# Reading a Nanobody Interface, One Mutation at a Time

The target is a protein of the glyoxalase/bleomycin resistance protein/dioxygenase family from Myxococcota, and the chain shown may be one domain of a longer protein. The binder is a nanobody, a single antibody domain that meets its target mainly through three loops, CDR1, CDR2 and CDR3. Residues in both chains are numbered sequentially along the sequences below.

Target sequence: MAIKSATPYLVFGGKAEEAIAFYSGALGAKVQTLQRFGDMQPDCPAAIKNWVAHAVIQFDSGATLMLSDGSPEDKPTPGSSTHVALDIDSAAQGKAAFDALSKGGTVSQPLIEAPWGAQFGALQDRYGIRWMFNVAKG

Starting nanobody sequence: EVQLQASGGGLVQAGGSLRLSCAASRSLFSFVGLGWYRQAPGKQRELVASIFRFDFKLYPDSVKGRFAISRDNAENTVYLQMNSLKPEDTAVYYCNTRDRNGEEFWGQGTQVTVSS

The two are predicted to dock like this:
Amino acid sequence: MAIKSATPYLVFGGKAEEAIAFYSGALGAKVQTLQRFGDMQPDCPAAIKNWVAHAVIQFDSGATLMLSDGSPEDKPTPGSSTHVALDIDSAAQGKAAFDALSKGGTVSQPLIEAPWGAQFGALQDRYGIRWMFNVAKG
Amino acid sequence: EVQLQASGGGLVQAGGSLRLSCAASRSLFSFVGLGWYRQAPGKQRELVASIFRFDFKLYPDSVKGRFAISRDNAENTVYLQMNSLKPEDTAVYYCNTRDRNGEEFWGQGTQVTVSS
């Protein structure tokens, strides 16, 4: 068996487009692809026509996240056991990203020096997504 | 390079049922959504069912309650169950997919004829 990748897939229940803009600003993410329910169904209800059926955002390193609004019939329930972990190689950029991503959310671990020589932090963002930051000194 | 094979059409009396199948040459997970379209002679092609990730389904009012789209991910196949068929459902039926880059792929059509 050859697993070719393991990629986080985030579900927003109607707020995916807003979240993409937020992650663009906070993390420097760029939209690689974006498709809406209206692309496949011209008669879809106006309320969901522009909902995100699938999107990929990409960081400068080439790393990606996938996201969508899921199904209009189901609301996502944020959990506590899953995080997206970010490794960031710039102290200044890491702090800026942490601060920006935490706006409207909850910081569970402030970004501080860890025993392994990097800074570590954790937060839940305004959409309920949980993140861990490992920020190298340099 | 994506191949779609639609089948299951035929002749049926009004009130009857047919089940169409669309077999894809790739995993259905590589597609954002799948749809069934139909085109009657002299008419524009129209979408009659869509299925998206997370099993979200949409139908136009003309077929809602009579048609049901489903998929079998293990068989890479999408189905269209057509019940309570009417003569106005007579058309060539096509399946269509759209991948994560927005590229569309079309299958060959399968003829459905509903006699009165």

## The site and the starting contacts

The target site mixes greasy and polar surface. Its strands offer Tyr9, Val11, Gln35, Ala53 and His54, a helix offers Phe37, Asp39 and Met40, and the surrounding loops add Gln41, Asp43, Cys44, Ile48, Gly70, Ser71, Pro72 and Glu73.

In the starting nanobody, CDR2 covers much of this ground. Binder Phe52 lies on target Phe37 and Met40, Phe54 on Tyr9 and Gly70, Phe56 on Phe37, Ile48, Ser71, Pro72 and Glu73, and Leu58 on Gln41, Cys44 and Ile48. Binder Arg53 hydrogen-bonds to target His54. From CDR1, Val32 touches Ala53 and His54. In CDR3, Arg98 rests on Met40 and its side chain hydrogen-bonds to the backbone of Asp39, while the backbones of Asp99 and Arg100 hydrogen-bond to Gln35.

Structures and outcomes alike come from computation on the modelled interface; nothing here was measured in a laboratory. Each variant is compared with the incumbent, the best design so far, and replaces it only if the model favors it.

## The middle of CDR2

The first variant carries Leu58Asp. It is far less likely to bind, by the model, and the starting design remains the incumbent. Leu58 sits at the end of CDR2 against target Gln41, Cys44 and Ile48. With aspartate there, the model no longer settles on a binding arrangement, so no replacement contacts can be read. A likely reason is that a charged side chain is a poor substitute for a greasy one beside Ile48.

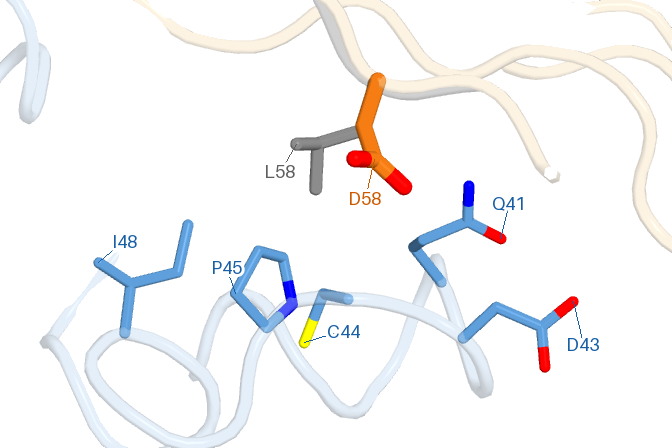
Leu58Asp laid onto the earlier design's pose, with the old side chain in gray, the new one in orange and target residues Gln41, Asp43, Cys44, Pro45 and Ile48 in blue. Here and below, any dashes link polar atoms that lie close in one sampled model; the text counts only contacts that most of the models share.

The next variant joins Phe52Val + Arg100Leu. Its predicted affinity falls, and the incumbent stays. Phe52 is the CDR2 ring lying on target Phe37 and Met40; Arg100, in CDR3, holds Gln35 through its backbone. Neither new residue has a dependable modelled contact. Valine is greasy but much smaller than phenylalanine, which may leave Phe37 and Met40 poorly covered. Because the two mutations arrive together, their shares of the loss cannot be separated.

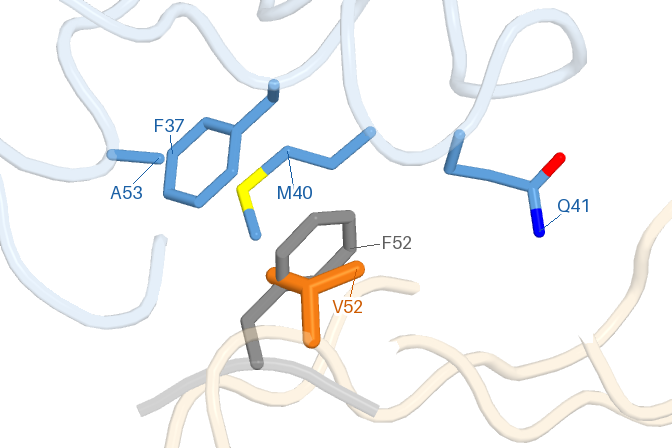
Phe52Val beside target residues Phe37, Met40, Gln41 and Ala53.

Phe52Lys + Asn101Gly follows. Predicted binding is greatly reduced, so the incumbent is kept. Position 52 again faces Phe37 and Met40, whereas Asn101 in CDR3 makes only marginal contact with target Thr33 and Gln35. The pose of the changed design is too uncertain to show what lysine or glycine does. Lysine replaces an aromatic ring with a flexible, positively charged chain, a plausible mismatch for a greasy patch, though the pairing leaves Asn101Gly's part unknown.

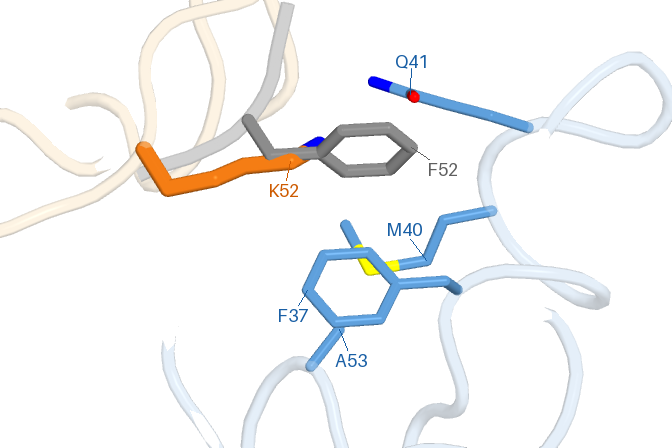
Phe52Lys beside target residues Phe37, Met40, Gln41 and Ala53.

Another variant combines Phe52Tyr + Leu58Ile. The modelled interface deteriorates, and the incumbent is unchanged. Both mutations are conservative: tyrosine keeps the ring and adds a hydroxyl, while isoleucine keeps leucine's size and greasiness but changes its shape. The earlier contacts with Phe37 and Met40 at position 52, and with Gln41, Cys44 and Ile48 at position 58, cannot be confirmed in the new model. One possible reason is that the added hydroxyl fits poorly in greasy surroundings, but the change at 58 could equally be responsible.

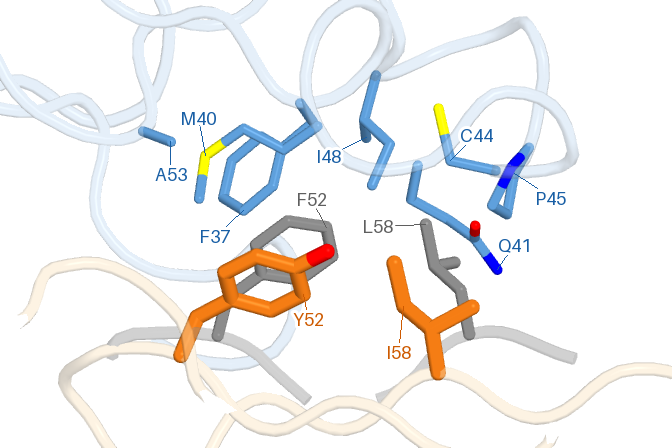
Phe52Tyr and Leu58Ile beside target residues Phe37, Met40, Gln41, Cys44, Pro45, Ile48 and Ala53.

## CDR1 and the neighbouring CDR2 residues

Attention now moves to CDR1, with Val32Ile + Gly33Trp. Predicted binding is essentially unchanged, and the incumbent stays in place. Val32 touches target Ala53 and His54; isoleucine keeps both and reaches Met40 as well. Gly33 only grazes Met40, and tryptophan turns that into firm contact. The contacts alone would suggest a gain, so they do not explain the level result. Added contact may carry costs that such a list does not show.

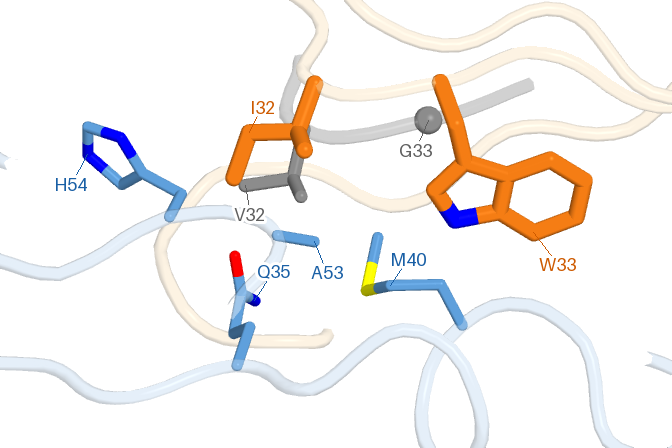
Val32Ile and Gly33Trp beside target residues Gln35, Met40, Ala53 and His54.

The variant with Phe54Leu + Asn96Ala is next. It is far less likely to bind, by the model, and does not displace the incumbent. Phe54, in CDR2, lies against target Tyr9 and Gly70; Asn96, near the start of CDR3, has only a slight contact with Met40. Neither replacement can be placed with confidence. Leucine lacks the flat ring that phenylalanine offers Tyr9, which may contribute, but this pair cannot divide the loss between its two mutations.

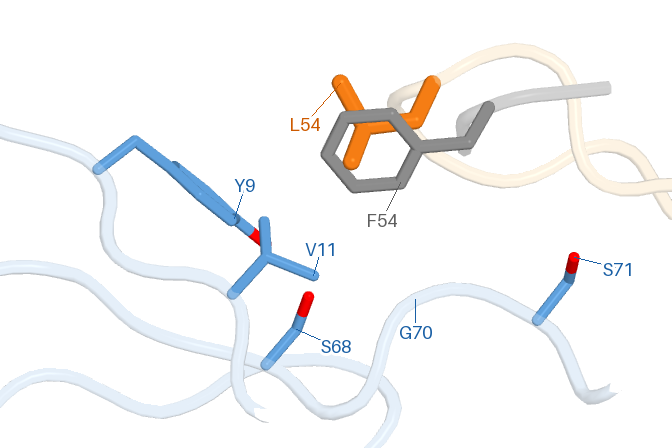
Phe54Leu beside target residues Tyr9, Val11, Ser68, Gly70 and Ser71.

Gly33Leu + Arg53Met comes next. Predicted affinity rises, and this variant becomes the incumbent. Leucine at 33 rests firmly on target Met40, where glycine has no side chain to offer. At 53, arginine's hydrogen bond to His54 disappears and methionine lies on Tyr9 instead. Binder Arg100 also gains contact with His54. The likely benefit is more greasy surface against Met40 and Tyr9, though the pair does not show which mutation matters more.

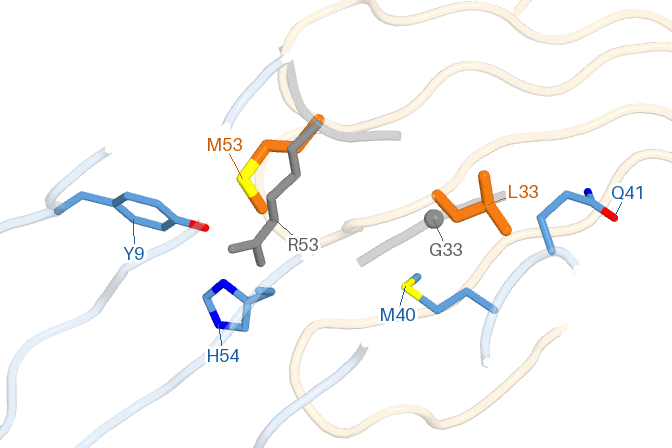
Arg53Met and Gly33Leu beside target residues Tyr9, Met40, Gln41 and His54.

On this new background, Phe52Leu is tried alone. Predicted binding is greatly reduced, and the incumbent carrying Leu33 and Met53 is retained. Phe52 now touches target Phe37 and Gln41; leucine keeps Phe37 but loses Gln41. Nearby, binder Val32 loses its contact with Ala53. With no partner mutation, the loss belongs to this replacement. Leucine is greasy too, so the smaller, non-aromatic side chain is the probable weakness.

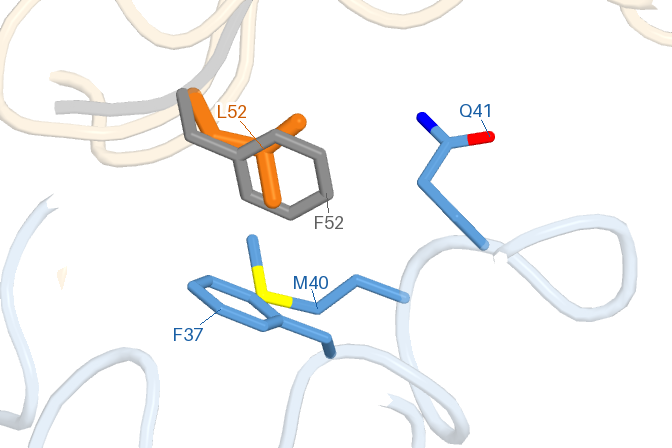
Phe52Leu beside target residues Phe37, Met40 and Gln41.

## CDR3 and its neighbours

In CDR3, the single mutation Asp99Asn gives a variant that the model rates about as likely to bind as the incumbent, which therefore stays. Asp99 hydrogen-bonds to target Gln35 through its backbone, and Asn99 does the same. Asparagine removes the negative charge, but the contact that matters here does not depend on the side chain, which probably explains the small effect.

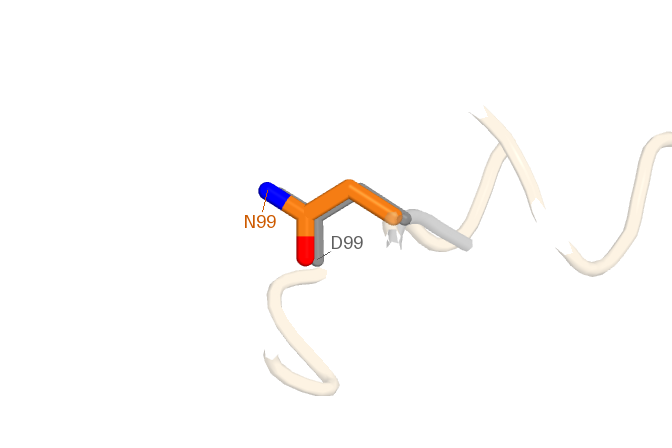
Asp99Asn in CDR3, where no target residue lies close enough to be drawn.

Phe54Met + Gly102Trp changes one residue in CDR2 and one in CDR3. The modelled interface deteriorates badly, and the incumbent holds. In that incumbent, Phe54 touches target Tyr9, Val11 and Gly70, while Gly102 lies only at the margin of Gln35. The model gives no reliable placement for either new side chain. Methionine is greasy but has no ring, and tryptophan is far bulkier than glycine; either could be at fault, and the pair cannot say which.

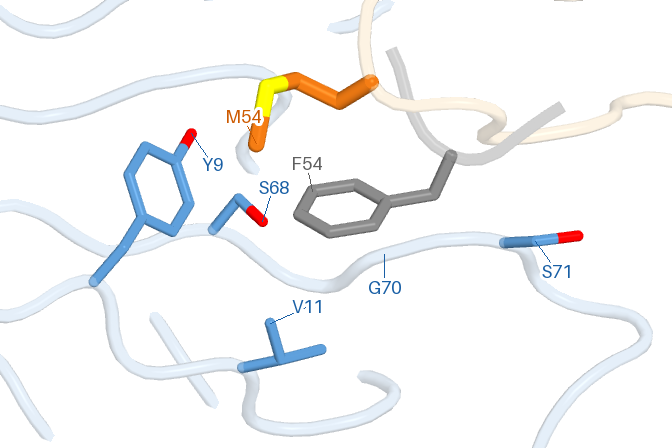
Phe54Met beside target residues Tyr9, Val11, Ser68, Gly70 and Ser71.

A variant with Arg98Trp follows. It is more likely to bind, by the model, and takes over as the incumbent. Arg98 in CDR3 already touches target Met40, and tryptophan keeps that contact. Elsewhere, the backbone hydrogen bond from binder Arg100 to Gln35 is lost, so the improvement comes despite one fewer polar contact. A reasonable inference is that tryptophan's broad, uncharged ring system suits greasy Met40 better than arginine's charged chain.

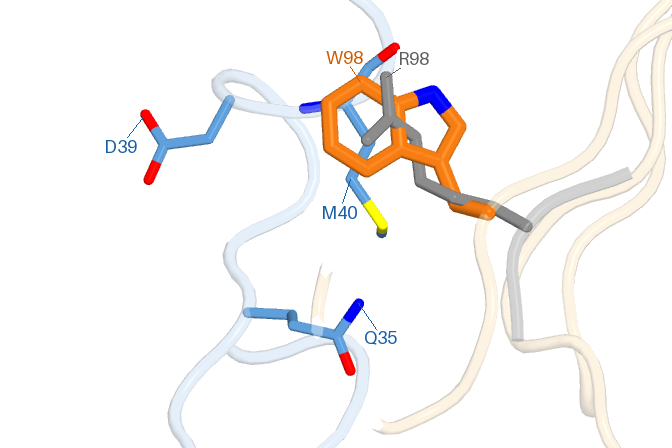
Arg98Trp beside target residues Gln35, Asp39 and Met40.

## CDR2 beside the Gly70 to Glu73 loop

Phe56Gln alters the CDR2 residue that spans target Phe37, Ile48, Ser71, Pro72 and Glu73. Predicted affinity drops sharply, and the incumbent with Trp98 remains. Glutamine still touches Phe37, Ser71 and Pro72, and its side chain gains a hydrogen bond to the backbone of Gly70. It loses Ile48 and Glu73, however, and binder Leu47 loses Asp43. The new polar contact apparently does not repay the loss of a large aromatic ring.

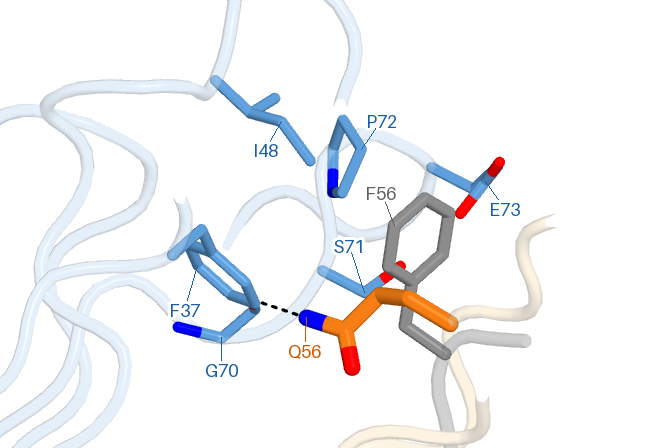
Phe56Gln beside target residues Phe37, Ile48, Gly70, Ser71, Pro72 and Glu73.

The same position changes again in Asp55Gly + Phe56Tyr. Predicted binding is improved, and this variant becomes the incumbent. Tyr56 keeps target Ile48, Pro72 and Glu73 but gives up Phe37 and Ser71, while binder Met53 loses His54. Position 55 has no steady target contact before or after. The contacts therefore do not explain the gain. Tyrosine does preserve the aromatic ring that glutamine lacks, but any benefit from it cannot be separated from the loss of aspartate's charge.

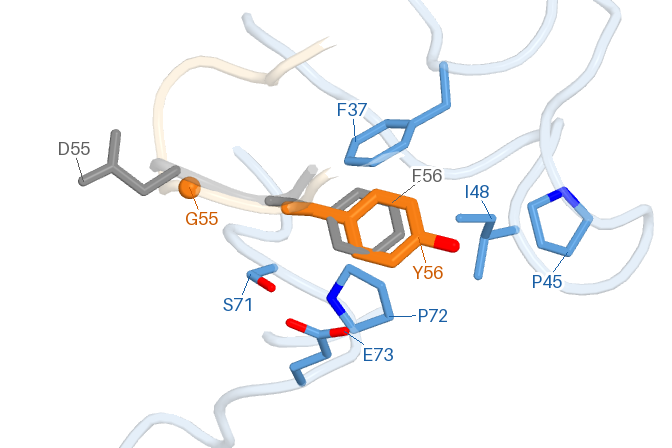
Phe56Tyr and Asp55Gly beside target residues Phe37, Pro45, Ile48, Ser71, Pro72 and Glu73.

Phe54Leu now appears without a partner. The variant is less likely to bind, by the model, and the incumbent carrying Gly55 and Tyr56 is kept. Leucine holds on to target Gly70 but loses Tyr9 and Val11; binder Met53 regains His54, which does not make up the difference. This isolates the cost of the replacement at 54, probably because leucine is smaller and has no ring to set against Tyr9.

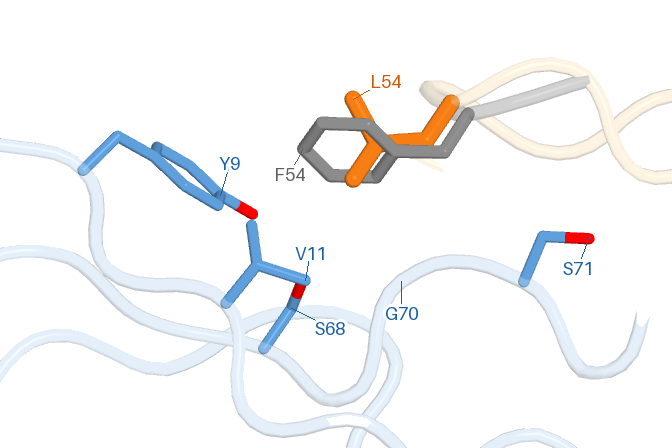
Phe54Leu beside target residues Tyr9, Val11, Ser68, Gly70 and Ser71.

## CDR1 and CDR2 over Phe37 and Met40

Leu33Ala + Phe52Gly trims both loops at once. Predicted affinity falls steeply, and the incumbent stays. Ala33 still touches target Met40, but Gly52 retains only a trace of contact with Gln41 where Phe52 had covered Phe37, Gln41 and Ala53. The disturbance spreads: binder Tyr37 loses its hydrogen bond to Gln41, and Leu47 loses Gln41 and Asp43. Removing so much side chain probably leaves the greasy patch exposed, although the two mutations are not tested apart.

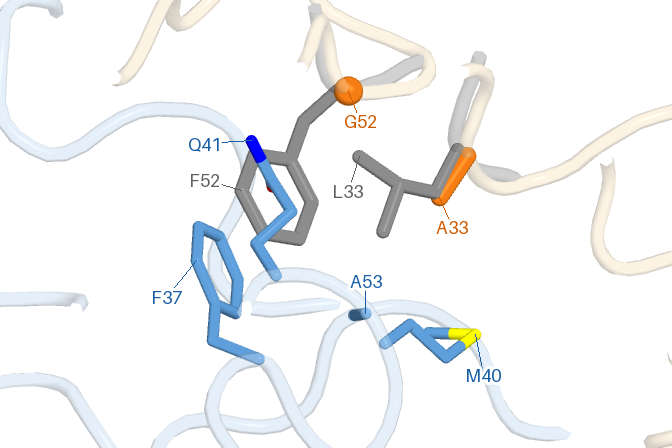
Phe52Gly and Leu33Ala beside target residues Phe37, Met40, Gln41 and Ala53.

Phe52Leu is also tested on the current background. Predicted binding is again greatly reduced, and the incumbent is not replaced. Leu52 keeps target Phe37 but loses Gln41 and Ala53. Binder Leu33 picks up Phe37 and Gln41, and Tyr56 picks up Phe37, yet Leu47 loses Asp43, Phe54 loses Val11 and Leu58 loses Gln41. The neighbours' new contacts do not compensate, which fits the view that leucine is too small and lacks the needed ring.

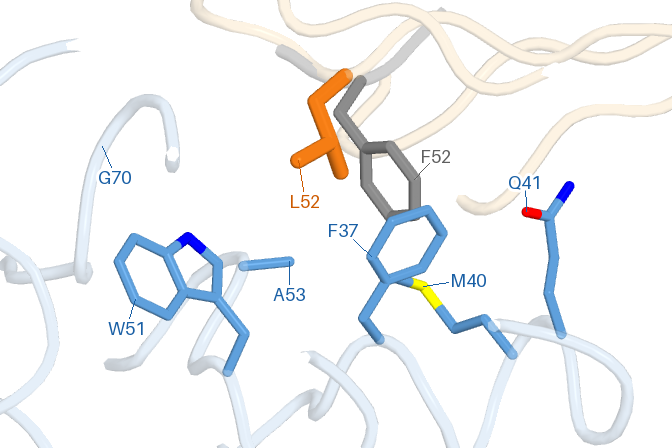
Phe52Leu beside target residues Phe37, Met40, Gln41, Trp51, Ala53 and Gly70.

## The whole interface

The overall best design is the incumbent carrying Gly33Leu, Arg53Met, Arg98Trp, Asp55Gly and Phe56Tyr. The model rates it far more likely to bind than the starting nanobody, with a confidently predicted interface, though whether it truly binds is unknown.

Final nanobody sequence: EVQLQASGGGLVQAGGSLRLSCAASRSLFSFVLLGWYRQAPGKQRELVASIFMFGYKLYPDSVKGRFAISRDNAENTVYLQMNSLKPEDTAVYYCNTWDRNGEEFWGQGTQVTVSS

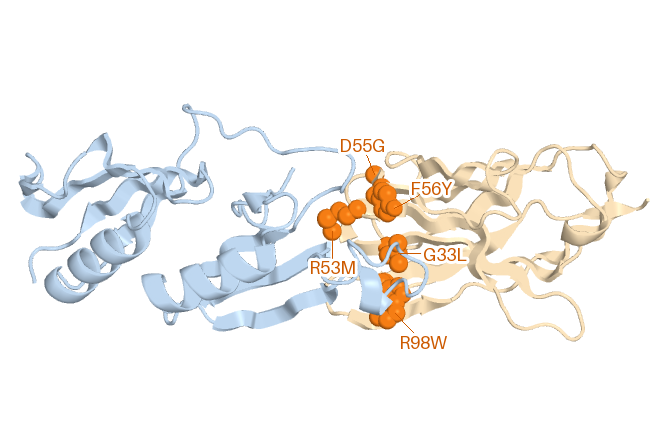
The whole final complex, with the target in pale blue, the binder in pale orange and the side chains that differ from the start as orange spheres.

## What this target wants from a binder

The predictions favor a broad, greasy CDR2 with aromatic rings at its core. Position 52 carries the clearest lesson: phenylalanine covers target Phe37, Gln41 and Ala53, and leucine alone is strongly disfavored on two backgrounds. Valine, lysine, tyrosine and glycine also appear only in disfavored designs, but always with a second mutation. Position 54 likewise favors phenylalanine, against Tyr9, Val11 and Gly70; leucine alone costs predicted affinity, and methionine fares badly in a pair. Position 56 favors an aromatic residue near Ile48, Pro72 and Glu73. Glutamine is strongly disfavored there, while tyrosine appears in a favored pair with Gly55.

Around that core, position 58 favors leucine over aspartate beside Gln41 and Cys44, with isoleucine unresolved. Met40 welcomes tryptophan at 98 and probably a greasy residue at 33, where leucine does well alongside Met53, although tryptophan paired with Ile32 brings no gain. Position 99 tolerates loss of its charge, since its backbone makes the bond to Gln35.

The predictions advise against putting charge at 58, shrinking the rings at 52 and 54, or trading the ring at 56 for a polar chain. They also caution against counting contacts: some variants gain them without improving, and others improve while losing a few.